Substitutions in a nanobody against a carboxymuconolactone decarboxylase family protein

The target was a carboxymuconolactone decarboxylase family protein from Halieaceae.

Target sequence: MIDERFEAGMNVINELFPPTDGQEKPQPPYPEEIAADFAKFSVSTVMGDIWGREGLDKSKRALITIGALTVMDKPQQLKSYIEAALTLGVSRSEISEAIMHVSMYGGVPSAIQALAVAKEVFES

Starting nanobody, numbered sequentially rather than by an antibody scheme: QVQLVESGGGSVQAGGSLRLSCAASGYTASLRIMGWFRQAPGKEREGVAALIYSFGITYYADSVKGRFTVSLDNAKNTVYLQMNSLKPEDTALYYCAAARGYSPKGLNEGIYDYWGQGTQVTVSA

The two are predicted to dock like this:
Amino acid sequence: MIDERFEAGMNVINELFPPTDGQEKPQPPYPEEIAADFAKFSVSTVMGDIWGREGLDKSKRALITIGALTVMDKPQQLKSYIEAALTLGVSRSEISEAIMHVSMYGGVPSAIQALAVAKEVFES
Amino acid sequence: QVQLVESGGGSVQAGGSLRLSCAASGYTASLRIMGWFRQAPGKEREGVAALIYSFGITYYADSVKGRFTVSLDNAKNTVYLQMNSLKPEDTALYYCAAARGYSPKGLNEGIYDYWGQGTQVTVSA
């Protein structure tokens, strides 16, 4: 049986994180005992159920996500979504402004770290 | 460009085992799904098994579930098909295939971008 939520989630992944010839192959960061089940769950929910909603463009969702990950101090995830934002056509300026914006609400130290992550992505 | 080369085919009696290998070369970092297909004489090519790289998700045709196992050696860019409890009905030319994008339709040949030339498996009664 085809899981429609999982298929929708995989379509979103292909859009946000398309394969490129210069990148390392993706590797699951999860224990083998749970990796497939967790991937099915997270892809179906995060990507399929939420990112796949029509009420807000994915480029705008990326800016919200960047802001949230800045405040949460999650630099590994932040790197991925800055890359996804660039793939969606969000400018370096817009990404930088999103981080600047949330510095008023999440604190300047978190914004300092997030801007360093952004610079690393832009220069790579 | 990606090139796929199958090996490990041969003749075996029913109940036996074979392990097929598919070596991928070229721009392999972009690959997301590897699959095995087979075509018996006079029949259409059918999906046998597939593996989605980073998720560890596998698909199997009903006719091979419990007997065949697909696996991947990422370091060698090689996918394997371990075939146990072989039956005469498994006699076919086995193809390896690879896709750049993710899809839940791993047994559907339409999603695959690259194909090997095939390796013959013959199972005698």

All structures and binding effects described here were computed predictions, not experimental findings.

1. The first candidate had phenylalanine in place of Arg32, in the binder's CDR1, where the arginine lay against target Pro19 and Pro26. In the prediction, this variant behaved as a severely compromised binder, and the starting design remained the running best. No reliable bound arrangement emerged. A rigid ring may have been a poor replacement for a flexible, polar side chain beside this target loop.

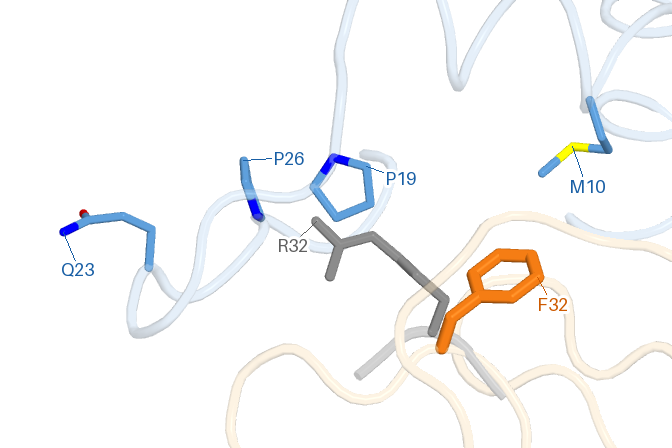
Phenylalanine in place of Arg32, with the old side chain gray, the new one orange, and target Met10, Pro19, Gln23 and Pro26 blue. These views use one predicted model apiece and draw its polar contacts as dashes; the discussion ignores those that don't recur across predictions.

2. Next came isoleucine in place of Phe55, a CDR2 residue resting on the target's helical residues Ile13, Ala39 and Val43. The substitution worsened predicted binding and was dropped. The model could not place this candidate with confidence. Since both side chains are hydrophobic, the patch probably needed the reach or flat face of the ring.

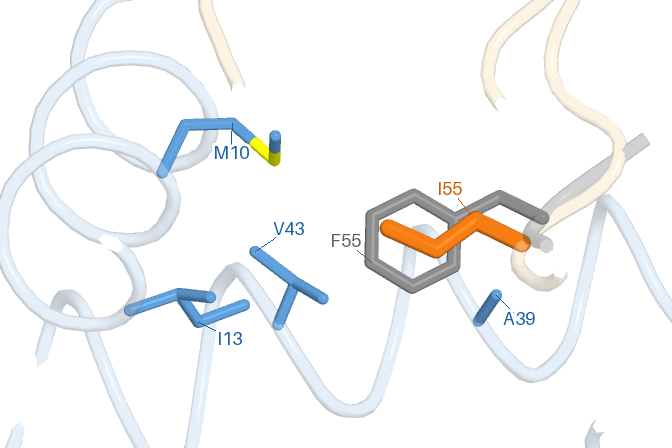
Isoleucine in place of Phe55, with target Met10, Ile13, Ala39 and Val43.

3. This candidate carried histidine in place of Tyr53, which sat in CDR2 and only grazed target Lys25. Benchmarked against the running best, it ranked higher for predicted binding, and His53 was carried forward. The histidine made no lasting target contact, but binder Ala29 now met target Glu24, and binder Arg32 hydrogen-bonded to the backbone of target Phe17. The benefit may have been indirect, with a smaller ring letting neighboring CDR1 settle against the target.

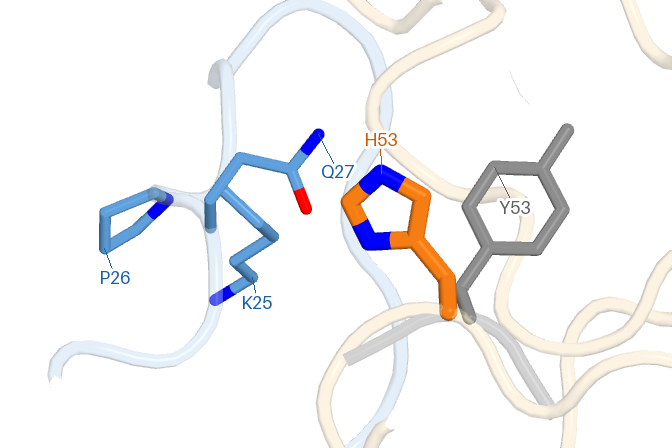
Histidine in place of Tyr53, with target Lys25, Pro26 and Gln27.

4. In CDR3, arginine was put in place of Lys105, which formed a salt bridge with target Glu7. The binder was now expected to bind more readily, and Arg105 joined the running best. It kept the salt bridge and also leaned on target Ile2. Arginine's longer reach and broad guanidinium group probably let it supply charge and packing together.

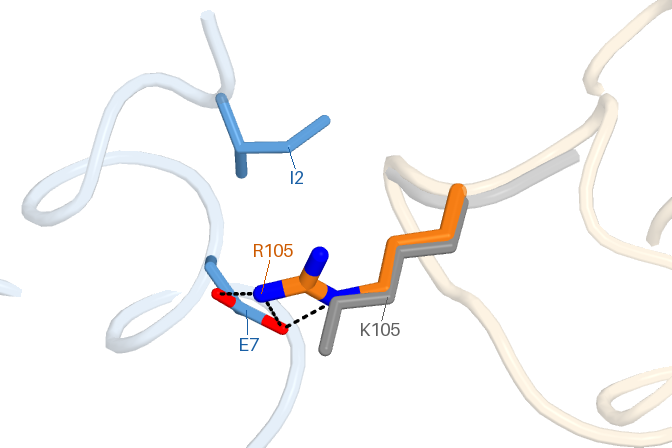
Arginine in place of Lys105, with target Ile2 and Glu7.

5. Lysine was then tried in place of Arg100. This CDR3 arginine lay against target Pro19, hydrogen-bonded to its backbone and formed a salt bridge with target Asp21. The candidate was predicted to bind more loosely than the running best and was set aside. Lysine kept only the packing against Pro19. Positive charge alone seemed insufficient, perhaps because a single amino group could not span two partners as guanidinium did.

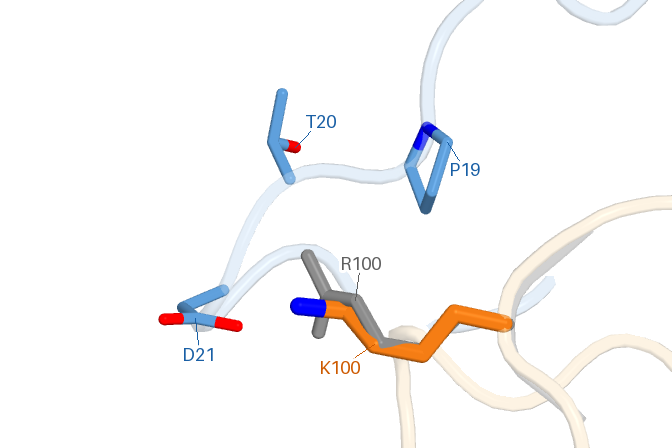
Lysine in place of Arg100, with target Pro19, Thr20 and Asp21.

6. Another CDR3 candidate had phenylalanine in place of Ser103, which just brushed target Met10. For this binder, the substitution greatly hindered modelled binding, so serine stayed. There was no trustworthy complex to inspect. With so little direct contact, the serine may have mattered mainly to the shape of its own loop.

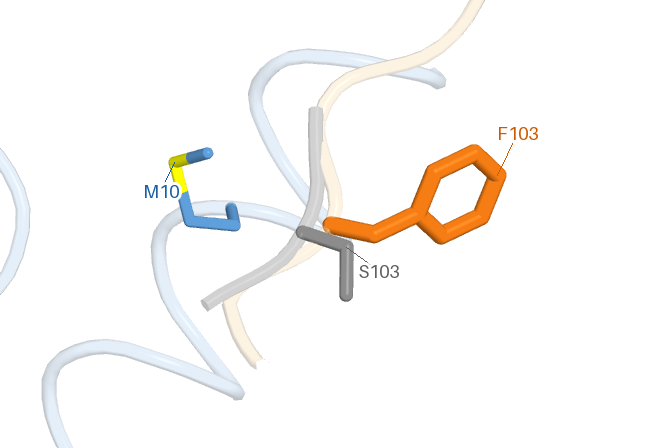
Phenylalanine in place of Ser103, with target Met10.

7. Leucine in place of Ser103 put an aliphatic side chain at the same marginal contact with target Met10. This variant behaved computationally as a badly compromised binder and was discarded. Its position on the target was also uncertain. A hydrophobic neighbor suits methionine in principle, but that apparently could not make up for whatever serine contributed to the loop.

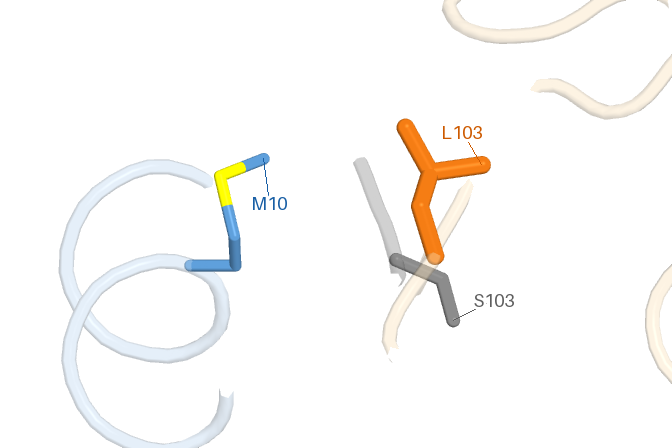
Leucine in place of Ser103, with target Met10.

8. The next candidate had valine in place of Arg105, the CDR3 residue that touched target Ile2 and paired with target Glu7. The change sharply worsened predicted binding, and arginine was retained. The model found no convincing way to seat the binder. Short and uncharged, valine cannot form a salt bridge, which was a likely cause.

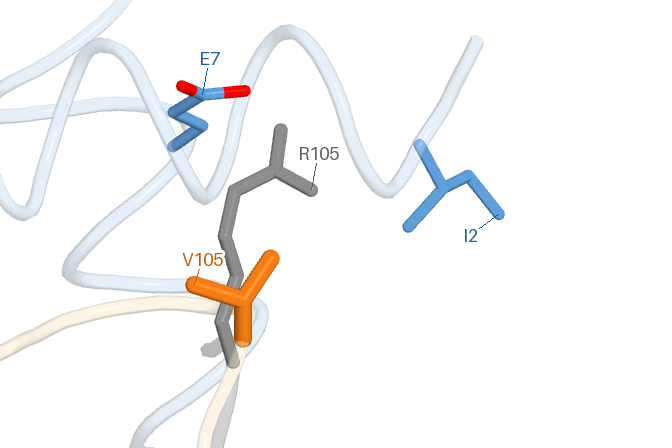
Valine in place of Arg105, with target Ile2 and Glu7.

9. In CDR2, alanine went in place of Ser54, which made glancing contact with target Pro26, Pro28 and Pro29. Compared with the running best, this variant ranked higher for predicted binding, and Ala54 was kept alongside His53 and Arg105. Alanine itself only skimmed Pro29. In the binder's framework, however, Asn74 now lay against target Lys25 and made a backbone hydrogen bond to it, while Asn77 regained the hydrogen bond to Lys25 seen in the starting design. Removing a hydroxyl beside nonpolar proline rings may have let this target loop fit more comfortably.

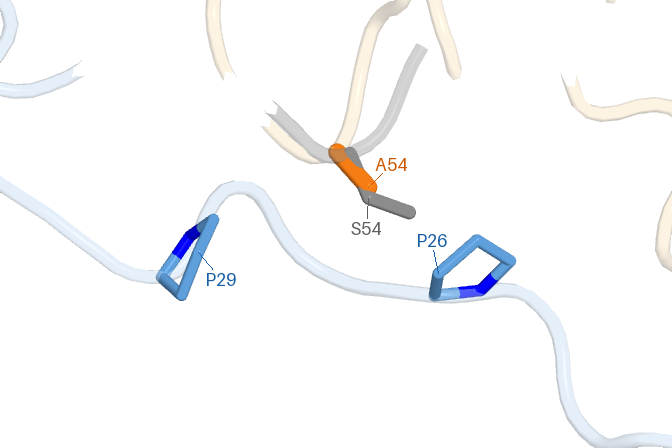
Alanine in place of Ser54, with target Pro26 and Pro29.

10. Leucine was tried in place of Phe55. By now this CDR2 phenylalanine contacted target Met10, Ala39 and Val43, and its backbone hydrogen-bonded to that of target Ala36. The resulting binder was expected to bind less readily and was not kept. Leucine retained only the contact with Ala39. Together with the isoleucine result, this suggested that a smaller aliphatic group could not cover the helical patch as the ring did.

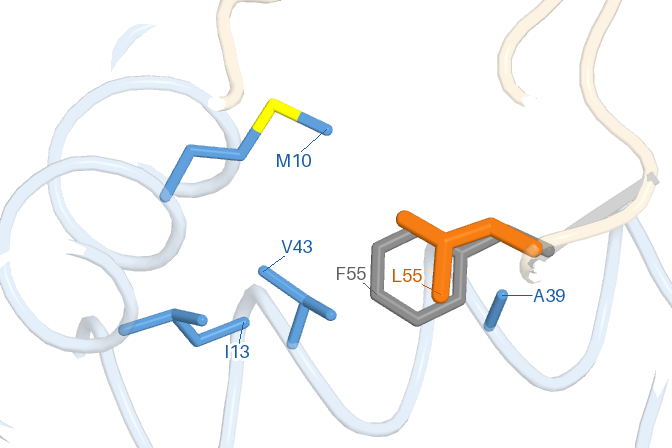
Leucine in place of Phe55, with target Met10, Ile13, Ala39 and Val43.

11. This candidate had tryptophan in place of Tyr102, a CDR3 residue that sat against target Met10 and Ile13 and made a backbone hydrogen bond to target Asn14. Binding was computed to be far looser than for the running best, so tyrosine stayed. Tryptophan preserved those contacts and added packing against Asn14. Elsewhere, binder Arg32 traded its hydrogen bond to the target Phe17 backbone for one to Gln23, and binder Phe55 lost target Met10 and Val43. The larger ring probably fitted at its neighbors' expense.

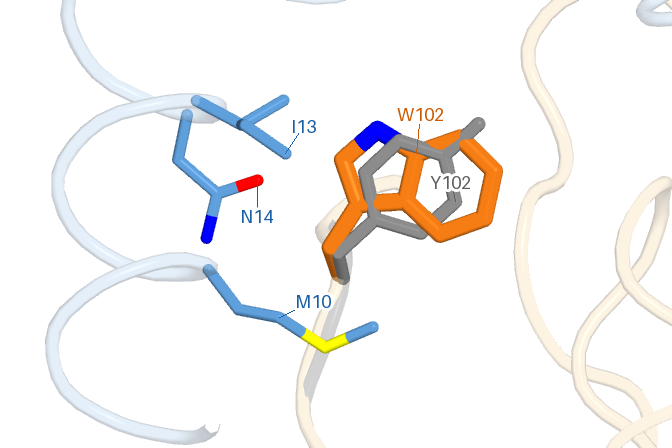
Tryptophan in place of Tyr102, with target Met10, Ile13 and Asn14.

12. In CDR1, arginine was put in place of Tyr27, which rested against target Asp21. For this binder, the substitution hindered predicted binding and was dropped. Arginine kept the packing and added a salt bridge to Asp21, so the contacts did not explain the result. One possibility was that Asp21, already paired with binder Arg100, had little to offer a second positive charge.

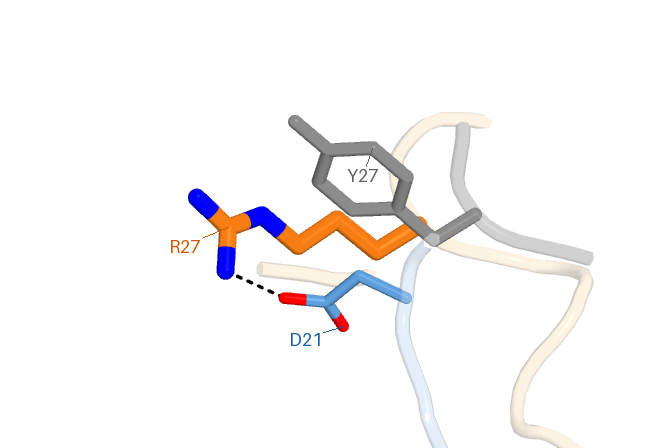
Arginine in place of Tyr27, with target Asp21.

13. Phenylalanine in place of Pro104 altered a CDR3 residue nestled among target Ile2, Phe6, Glu7 and Met10. In the model, this variant behaved as a heavily compromised binder, and proline was retained. No dependable binding geometry was found. Proline is compact and restricts the backbone, so the substitution may have both crowded the target surface and changed the turn of the loop.

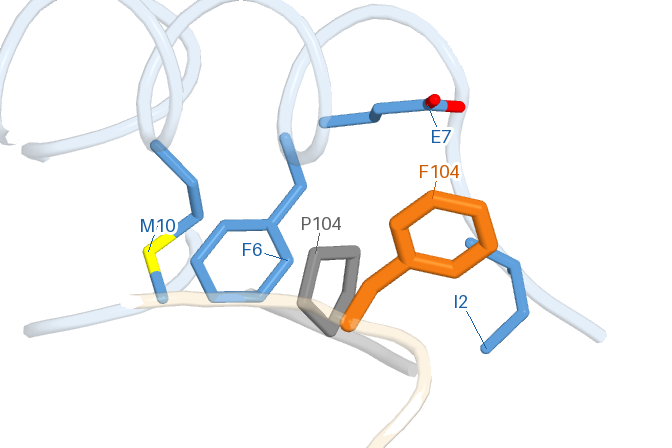
Phenylalanine in place of Pro104, with target Ile2, Phe6, Glu7 and Met10.

14. Valine in place of Arg105 was next tested in the design that included Ala54, where the arginine still engaged target Ile2 and Glu7. It greatly worsened predicted binding and was rejected. This time the complex could be examined, and valine had no persistent contact with the target. Binder Phe55 also lost its packing against target Met10, binder Asn74 against target Lys25, and binder Pro104 against target Phe6. Arg105 thus appeared to steady the interface well beyond its own partners.

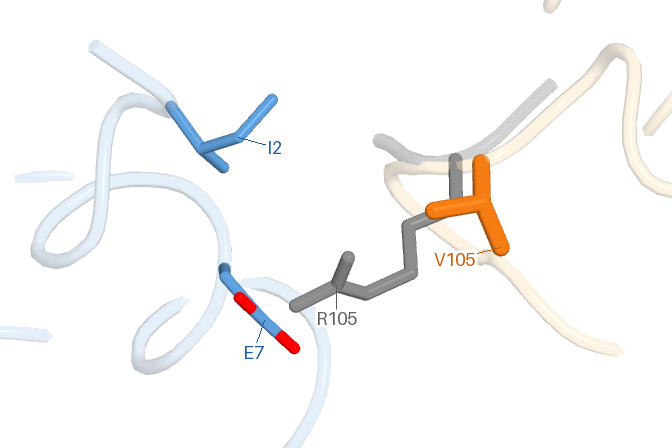
Valine in place of Arg105, with target Ile2 and Glu7.

15. Glycine in place of Ser103 removed the side chain from the CDR3 position that lightly touched target Met10. Against the running best, the variant ranked far lower for predicted binding and was not carried forward. Its placement on the target remained unresolved. Bulk alone could not explain losses with phenylalanine, leucine and glycine alike. Serine more likely supported the loop's conformation, perhaps through its hydroxyl.

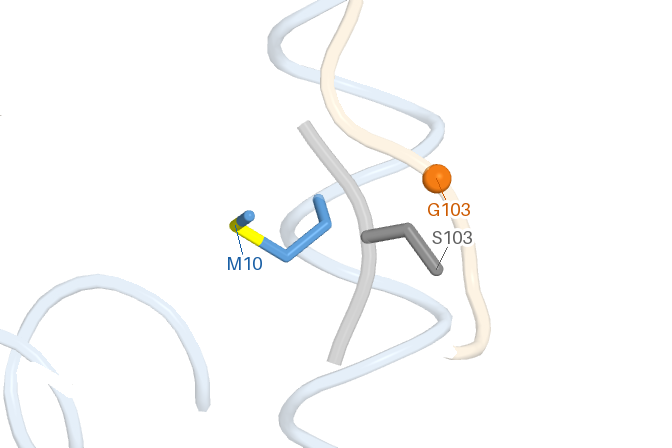
Glycine in place of Ser103, with target Met10.

16. Lysine in place of Arg100 was also tested with Ala54 present. The arginine still had its packing and hydrogen bond at target Pro19 and its salt bridge with target Asp21. With lysine, the binder was predicted to bind less readily, and the running best stood. Both polar interactions disappeared again, leaving the Pro19 packing, and binder Asn74 no longer lay against target Lys25. The repeat strengthened the inference that guanidinium geometry mattered here.

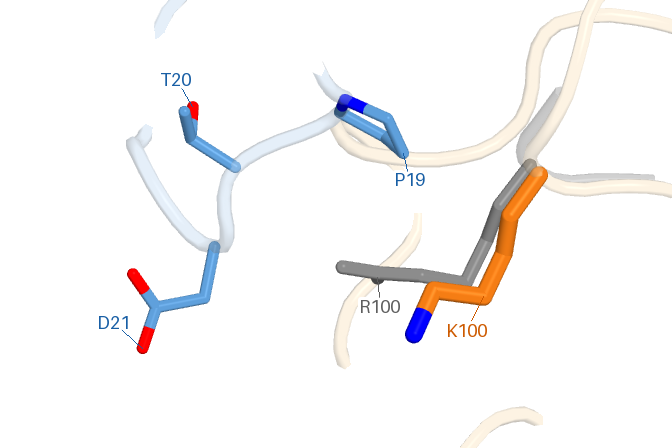
Lysine in place of Arg100, with target Pro19, Thr20 and Asp21.

17. This candidate carried leucine in place of Gly101, a CDR3 residue in faint contact with target Asn14. It was predicted to bind more tightly than the running best, which it replaced. Leucine lay against both Asn14 and Pro19 of the target. It probably filled space that glycine had left open between the target's helix and the following loop.

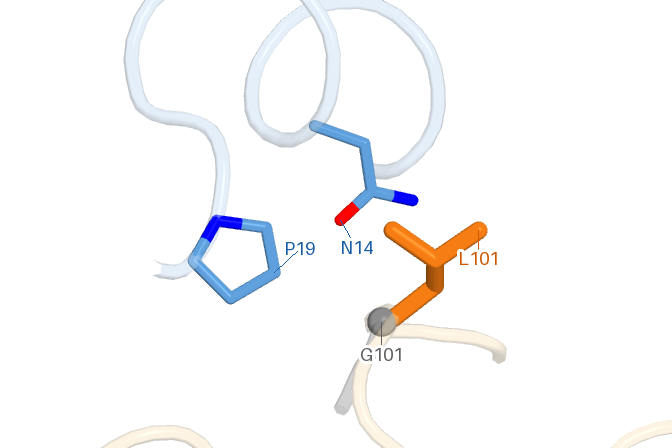
Leucine in place of Gly101, with target Asn14 and Pro19.

18. At the adjacent position, serine went in place of Tyr102, which still contacted target Met10 and Ile13 and made its backbone hydrogen bond to target Asn14. For this binder, the substitution strongly hindered modelled binding and was discarded. The backbone bond survived, but the packing did not. Binder Arg32 also lost a hydrogen bond to target Asn14, and binder Phe55 lost its backbone bond to target Ala36. Given the tryptophan result, this site seemed to need a ring of about tyrosine's size.

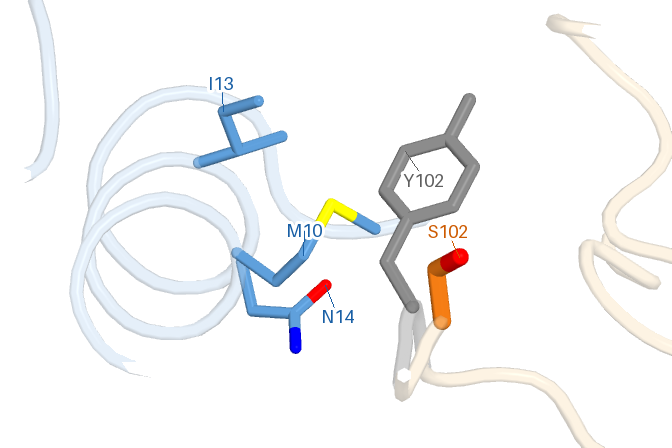
Serine in place of Tyr102, with target Met10, Ile13 and Asn14.

The overall best design was candidate 17, which combined histidine in place of Tyr53, alanine in place of Ser54, leucine in place of Gly101 and arginine in place of Lys105. It ranked far above the starting design for predicted binding, and its interface was modelled with confidence.

Final sequence: QVQLVESGGGSVQAGGSLRLSCAASGYTASLRIMGWFRQAPGKEREGVAALIHAFGITYYADSVKGRFTVSLDNAKNTVYLQMNSLKPEDTALYYCAAARLYSPRGLNEGIYDYWGQGTQVTVSA

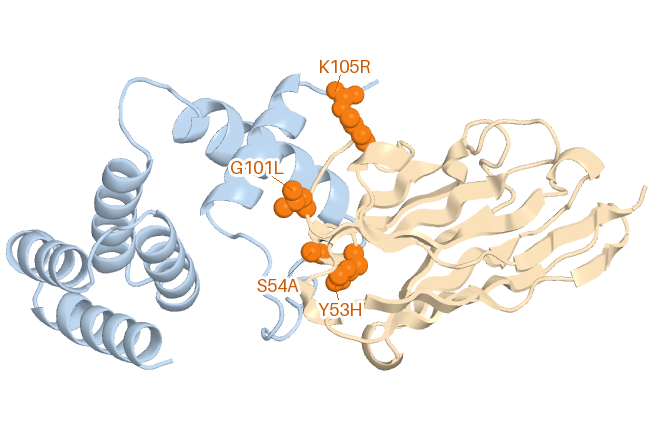
The whole final complex, with the target pale blue, the binder pale orange, and side chains that differ from the start as orange spheres.

Against the target's helices, the predictions favored closely fitted, largely hydrophobic side chains. Binder Phe55 covered target Met10, Ala39 and Val43, binder Tyr102 covered target Met10 and Ile13, and the compact binder Pro104 sat among target Ile2, Phe6, Glu7 and Met10. Binder Ile57 contacted target Phe6, Ala36 and Lys40, but was never varied. At the acidic target residues Asp21 and Glu7, the preferred partners were binder Arg100 and Arg105 respectively, each ranking above lysine.

Along the target's proline-rich loop, the predictions favored keeping binder Tyr27 beside target Asp21, and binder Arg32 where it could hydrogen-bond to target Asn14 and the Phe17 backbone. They also favored leucine at binder position 101, against target Asn14 and Pro19, and the smaller His53 and Ala54 in CDR2, whose benefits seemed indirect. They argued against trading the ring of Phe55 for an aliphatic group, enlarging or shrinking Tyr102, adding bulk at Pro104, removing the charge at position 105, or offering target Asp21 a second arginine from position 27. They also favored leaving binder Ser103 alone: although it hardly met the target, every replacement tried there caused a large predicted loss.